# Side-chain substitutions in a minibinder against a Rhodocyclaceae hydrogenase maturation protease

The binder covers a patch of this Rhodocyclaceae bacterium protease formed by two helical stretches and their adjoining loops. Proline, leucine and isoleucine side chains make the middle greasy, while charged residues and exposed backbone line the edges. The structures here are all models, so every effect on binding is a prediction drawn from them, with no measurement behind it.

Target sequence: MASRHVVCFGNELHGDDGFGAALHAALVRGRLPPDTRLFRSDAGSPGAIDCFDGCDEVVVVDVLSGYGPPGSVHTLASDAIAPEATAAHGAGVGRLLETVRCILRPQPRIRVVGVEAGRVDAFRPGLSPAVAASLPVALQAVMDCLRWNRRERP

Starting binder, 88 residues: MSKKKELRRLLYRKLYYIYQNSNGELTAEDLSKLAEALDKSKTFEEFMESTEPSLSDSSFKAFKKNFKNNFSDDFKEFVELFDELHKQ

Computed backbone of the complex, before any changes:
Amino acid sequence: MASRHVVCFGNELHGDDGFGAALHAALVRGRLPPDTRLFRSDAGSPGAIDCFDGCDEVVVVDVLSGYGPPGSVHTLASDAIAPEATAAHGAGVGRLLETVRCILRPQPRIRVVGVEAGRVDAFRPGLSPAVAASLPVALQAVMDCLRWNRRERP
Amino acid sequence: MSKKKELRRLLYRKLYYIYQNSNGELTAEDLSKLAEALDKSKTFEEFMESTEPSLSDSSFKAFKKNFKNNFSDDFKEFVELFDELHKQ
Repeated sequence: MASRHVVCFGNELHGDDGFGAALHAALVRGRLPPDTRLFRSDAGSPGAIDCFDGCDEVVVVDVLSGYGPPGSVHTLASDAIAPEATAAHGAGVGRLLETVRCILRPQPRIRVVGVEAGRVDAFRPGLSPAVAASLPVALQAVMDCLRWNRRERP
Repeated sequence: MSKKKELRRLLYRKLYYIYQNSNGELTAEDLSKLAEALDKSKTFEEFMESTEPSLSDSSFKAFKKNFKNNFSDDFKEFVELFDELHKQ
């Protein structure tokens, strides 16, 4: 049976690093396809790899750095994130995604929906205006990744 | 969920942890070889025997160092998970 995971990374206590948490909250309030599971995760946790196992497709939600102006939303392949490209506070998803490519079989199809961060401040909750304004666009990008499966469902 | 699938996940978590903490001493290619050896081996001894020639000398030493640095808990746990995975 085909299954999909949406995995939202980041910590709401640290500025724009809270984007994944905010999008997770929006996804919880929305309507998702019935074979879709939603997770919050931390790329530094060994357990994060579990979110990629046992499913056909994964949409990763995270912040980006170096892809455009603050608040710009990008849909990327898993290998578009350099393994050493970390978030301002610790491990980014790059090394996790590299690990998934190396060890998981069968591999899920992975897409990254990311927003360019404006600020990531330790213990300063709240998204910057640019990133907050991106939430509707980012939500649509995630739903677009998920909706291509609806045509193929019986 | 099958017990065998759960045990495999725990072993993959251990490989990821070792890779994260290798501080660059293990490469992505090394990680792929470790995962292949894990999937193909039926005993911990087979796993170590197949891993040693597949990695460079420096990579194999780095991998073994992670077990030595965590010998009392992580090494024992890895061996137990491996043996349990292949008991059926």

Binder helix 1 supplies R9, Y12, R13, Y16, Y17, Y19 and Q20, which run across the target from D50 and D53, past P46, to R95 and E98. Binder helix 2 sets A28, L31 and A35 against the target helix carrying E98, T99, C102 and I103. Each mutant is made from the best design so far and compared with it.

## 1. Y12L+Y16L

This pair is predicted to impair binding severely. In the starting binder, Y12 rests on target I103 and L104, while Y16 lies against P46, L96 and T99 and hydrogen-bonds to the backbone of A43. Leucine is hydrophobic too, but it is shorter and has no hydroxyl. The mutant has no reliable docked pose, and the blame cannot be divided between the substitutions.

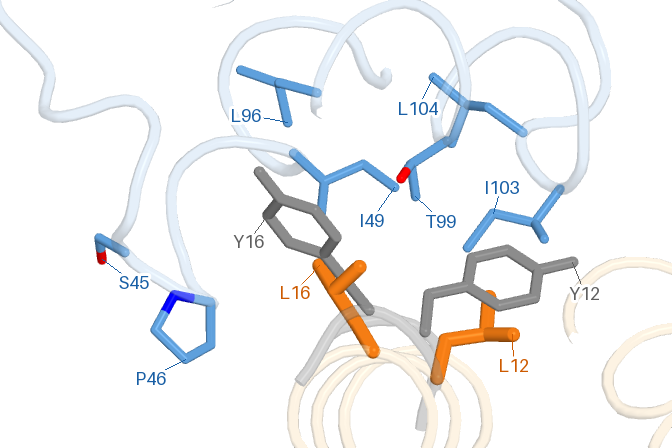
Y12L+Y16L near target P46, L96, T99, I103 and L104, with old side chains in gray, new ones in orange and target residues in blue. Throughout, dashed lines are the polar contacts of just the one model drawn; the description keeps to bonds found in a majority of the models.

## 2. R9K

R9K ranks far lower than the starting design. Binder R9 lies against target D53, forming a salt bridge with its side chain and a hydrogen bond to its backbone. With lysine, the binder cannot be placed with confidence. Since the charge is unchanged, arginine's reach and its broad guanidinium group are probably what matter.

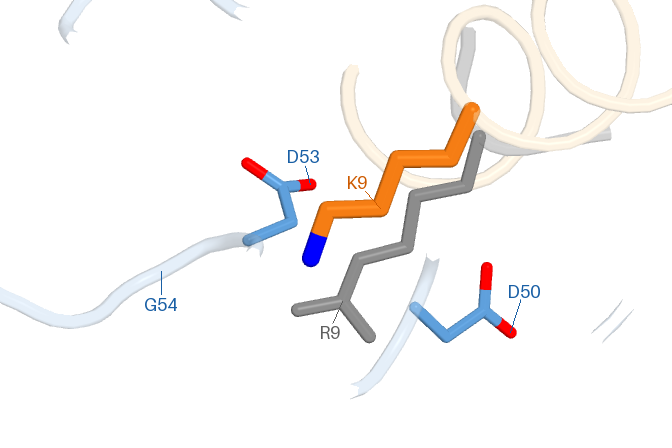
R9K laid onto the earlier design's pose, beside target D50, D53 and G54.

## 3. A28G

Glycine here is computed to be highly unfavorable. The methyl group of binder A28 touches target E98, and without it no dependable pose emerges. That small contact hardly explains so large an effect, though glycine's flexibility may also loosen helix 2.

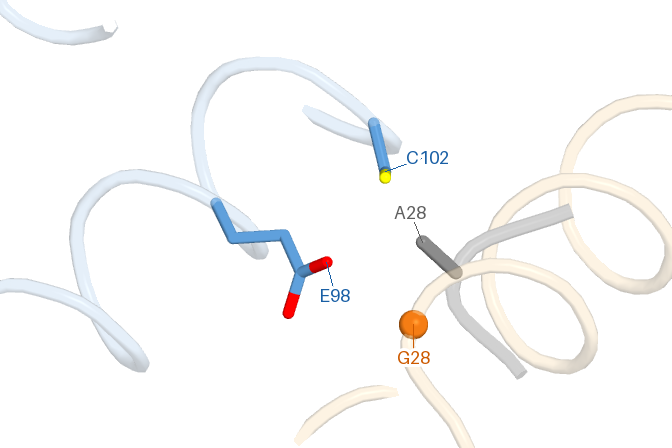
A28G with target E98 and C102.

## 4. Y17E

Y17E is predicted to be very harmful. Binder Y17 covers target P46, whereas the glutamate mutant has no trustworthy binding mode. A plausible reason is that a carboxylate sits poorly against a nonpolar proline, on a stretch of the target that already carries acidic D50 and D53.

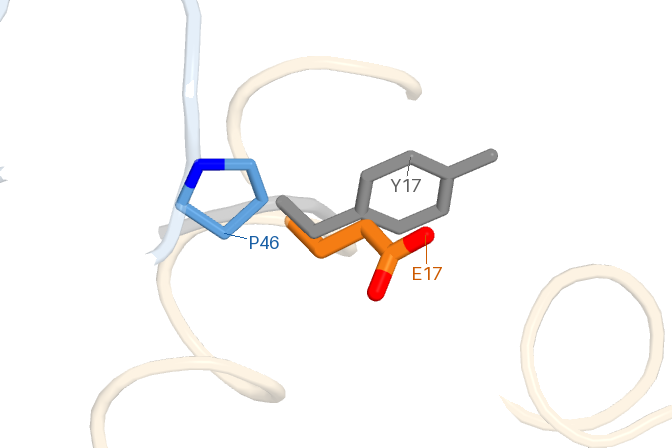
Y17E next to target P46.

## 5. R9F+A28S

With these substitutions the modelled interface deteriorates sharply, leaving the binder's placement uncertain. Phenylalanine cannot reproduce the salt bridge or hydrogen bond from binder R9 to target D53, and serine adds a hydroxyl where binder A28 meets target E98. Mutant 2 makes position 9 a suspect, but the effect of A28S alone is unknown.

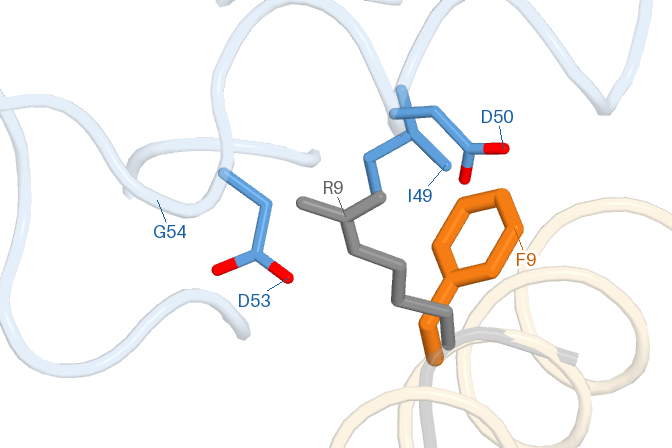
R9F laid onto the earlier design's pose, near target I49, D50, D53 and G54.

## 6. D39R

D39R is predicted to improve binding greatly. Binder D39, on helix 2, has no consistent contact with the target. The longer arginine reaches the end of the target helix, hydrogen-bonds to the backbone of I103 and lies against R105.

Carbonyls at a helix's C-terminal end often lack partners, which makes them good acceptors for arginine. The new hydrogen bond and packing apparently outweigh the repulsion from nearby target R105, so formal charge alone would be a poor guide here. This mutant becomes the best design so far.

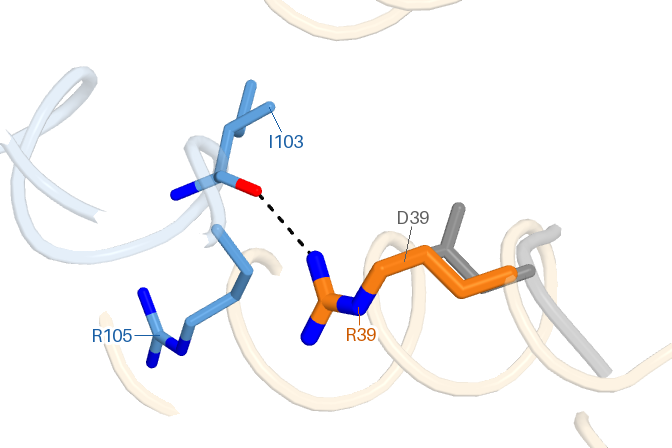
D39R with target I103 and R105.

## 7. Y12R

Y12R ranks lower than the D39R design. Like the tyrosine, binder R12 contacts target I103 and L104, and it adds salt bridges to D50 and D53. However, binder R9 loses its hydrogen bond to the D53 backbone. The new arginine may compete with R9 while covering the hydrophobic residues less well than a ring does. Y12 stays.

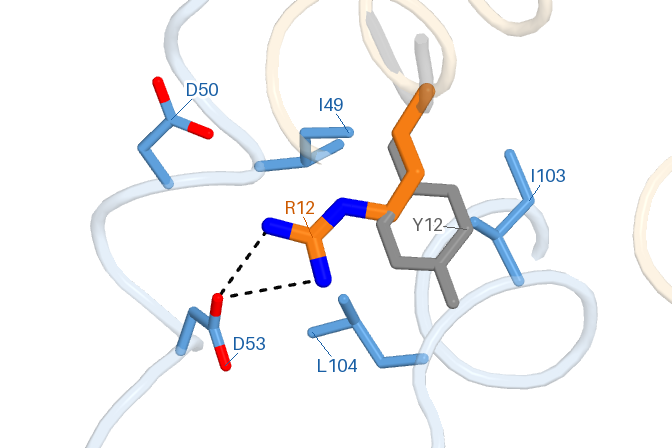
Y12R among target I49, D50, D53, I103 and L104.

## 8. Y19H

Histidine at position 19 is computed to be unfavorable. In the best design so far, binder Y19 lies along target R95 and hydrogen-bonds to R95 and E98. H19 still touches R95 and bonds to E98, but its hydrogen bond to R95 now involves backbone. Such similar contacts do not clearly explain the drop, although the smaller ring may cover less surface.

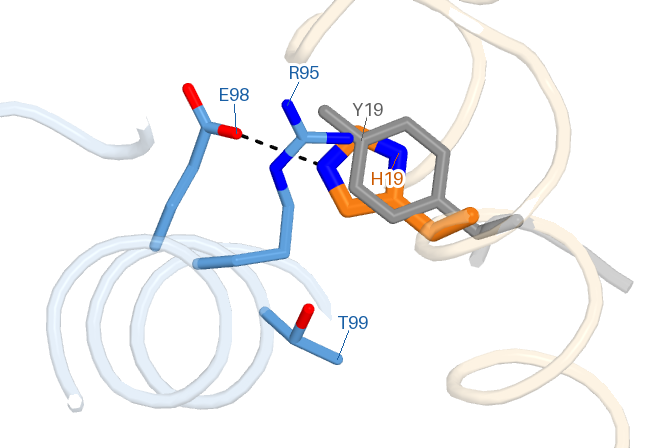
Y19H beside target R95, E98 and T99.

## 9. A35I

A35I is predicted to impair binding heavily. Binder A35 sits directly against target I103, and the isoleucine mutant finds no convincing pose. The likely cause is crowding: a bulky, β-branched side chain in a space suited to a methyl group could hold the helices apart.

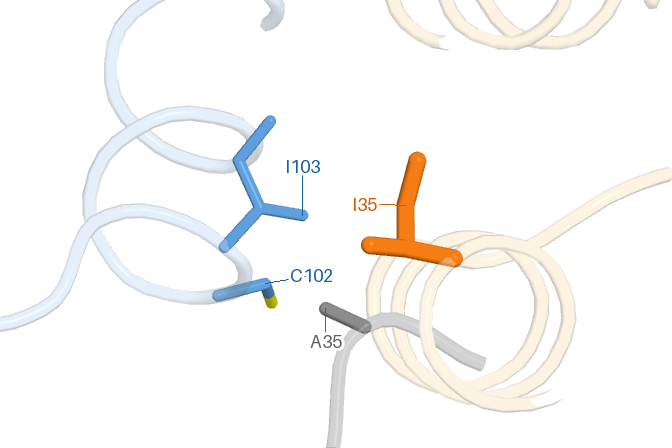
A35I facing target C102 and I103.

## 10. Y17Q+S32T

The modelled interface improves with this pair. Binder Q17 keeps the contact that tyrosine makes with target P46. Binder S32 only grazes target C102, and T32 brushes both C102 and R105.

These modest changes do not reveal which substitution is responsible. They do show that position 17 can do without an aromatic ring in this setting. Glutamine is close to glutamate in size, which supports charge as the problem in mutant 4, although the backgrounds differ. Both substitutions join D39R in the best design so far.

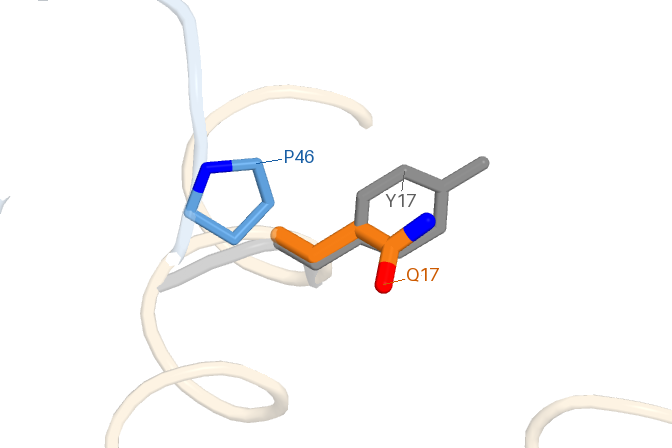
Y17Q against target P46.

## 11. Y19H

On the updated background, Y19H is predicted to be harmful again. Binder H19 contacts target R95 and E98 and hydrogen-bonds to E98 and T99, but it lacks the tyrosine's hydrogen bond to R95. Two different histidine arrangements have now fallen short, suggesting that tyrosine's length and hydroxyl suit this charged edge better.

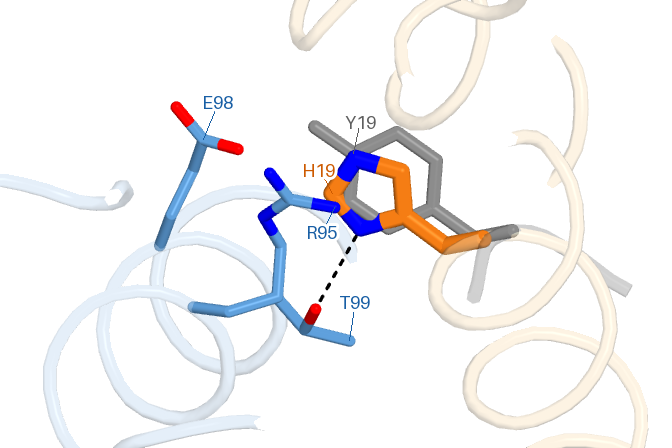
Y19H with target R95, E98 and T99.

## 12. Y12R

Y12R also ranks lower when Q17 and T32 are present. Binder R12 keeps the tyrosine's contacts with target I103 and L104, presses against D53 and forms salt bridges with D50 and D53. Binder R9 gains a salt bridge to D50 but once more loses its hydrogen bond to the D53 backbone. The added ion pairs, perhaps weakened by exposure to water, do not seem to repay the loss of that bond and of the aromatic ring.

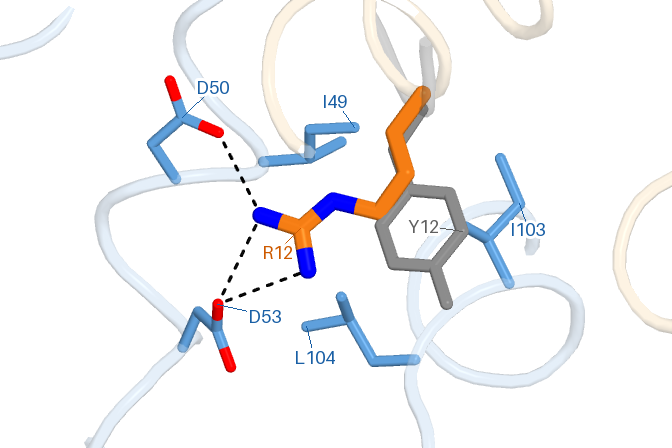
Y12R near target I49, D50, D53, I103 and L104.

## 13. R13N+R39E

This combination is computed to be strongly unfavorable. Binder R13 lies over target P46 and G47 and forms a salt bridge with D50, a role for which asparagine lacks both length and charge. At binder position 39, glutamate might attract target R105, but it cannot donate arginine's hydrogen bond to the I103 backbone. No reliable pose remains, and either substitution or both could be responsible.

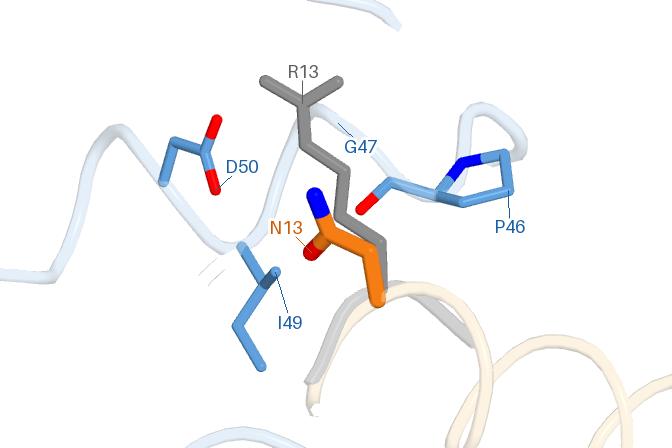
R13N laid onto the earlier design's pose, by target P46, G47, I49 and D50.

## 14. L31E

The modelled interface deteriorates badly with L31E. Binder L31 nestles against target T99, C102 and I103, while the glutamate mutant cannot be docked with confidence. Burying a carboxylate on this largely nonpolar surface would probably cost hydration with little in return.

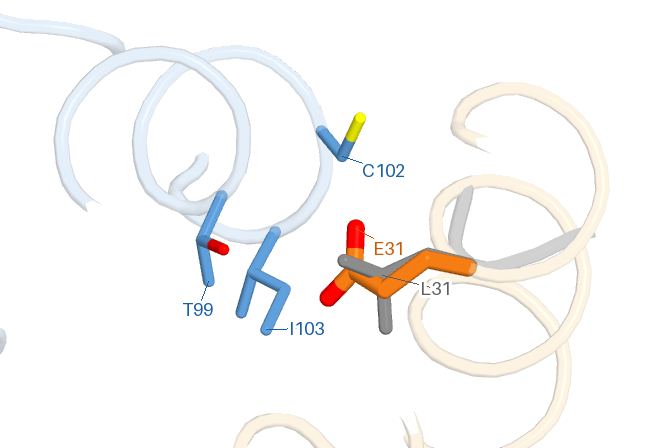
L31E laid onto the earlier design's pose, against target T99, C102 and I103.

## 15. Y16L

Y16L alone ranks far lower than the best design so far. Binder L16 still touches target P46 and T99, but it loses the tyrosine's contact with L96 and its hydrogen bond to the A43 backbone.

Neighboring contacts change as well. Binder Y19 shifts its packing from target R95 to T99, and binder Q20 loses the hydrogen bond it makes to the target G44 backbone in the best design so far. Y16 thus appears both to fill the center and to keep its neighbors in position. This substitution could account for much of mutant 1's result, though Y12L is never tested alone.

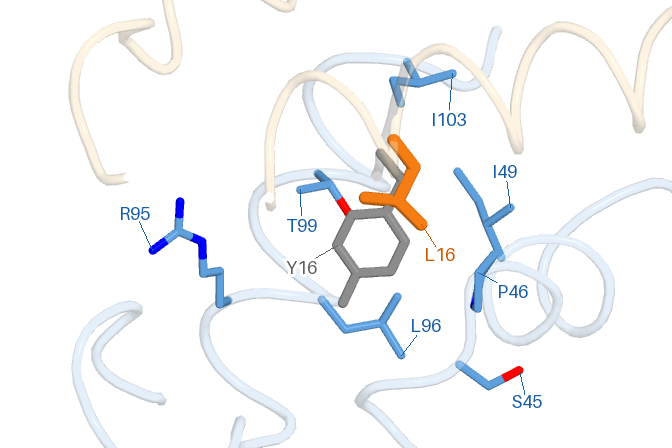
Y16L among target P46, R95, L96, T99 and I103.

## What this target wants from a binder

The best design overall is mutant 10, carrying Y17Q+S32T+D39R. It ranks far higher than the start, and its interface is modelled with confidence.

Final binder: MSKKKELRRLLYRKLYQIYQNSNGELTAEDLTKLAEALRKSKTFEEFMESTEPSLSDSSFKAFKKNFKNNFSDDFKEFVELFDELHKQ

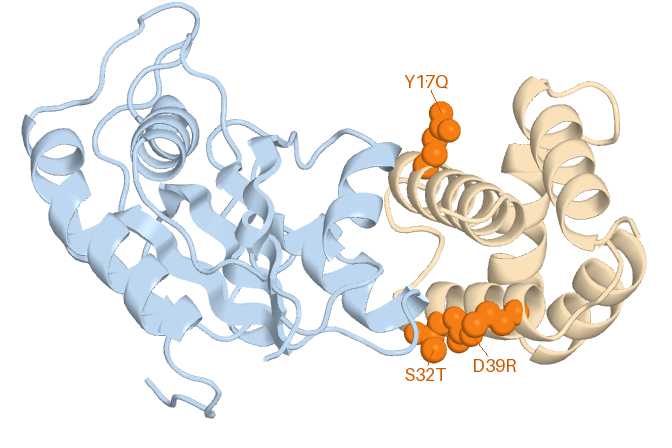
The final complex, with the target in pale blue, the binder in pale orange and the side chains of Y17Q+S32T+D39R as orange spheres.

In the center, the predictions favor tyrosine at binder position 16, spanning target P46, L96 and T99 and bonding to the A43 backbone. They also favor binder Y12 and L31 on the hydrophobic surface around target I103, with small alanines at 28 and 35 where the helices meet.

At the edges, they favor long side chains that donate hydrogen bonds: binder R9 to target D53, R39 to the I103 backbone, and Y19 to R95 and E98. Binder R13 pairs with target D50 and Q20 bonds to the G44 backbone, though neither is tested alone. Binder Q17 and T32 are supported only as a pair.

The predictions argue against glutamate at binder positions 17 and 31, glycine at 28 and isoleucine at 35. They also disfavor shorter stand-ins such as R9K, Y16L and Y19H, and giving up the ring of Y12 for extra salt bridges.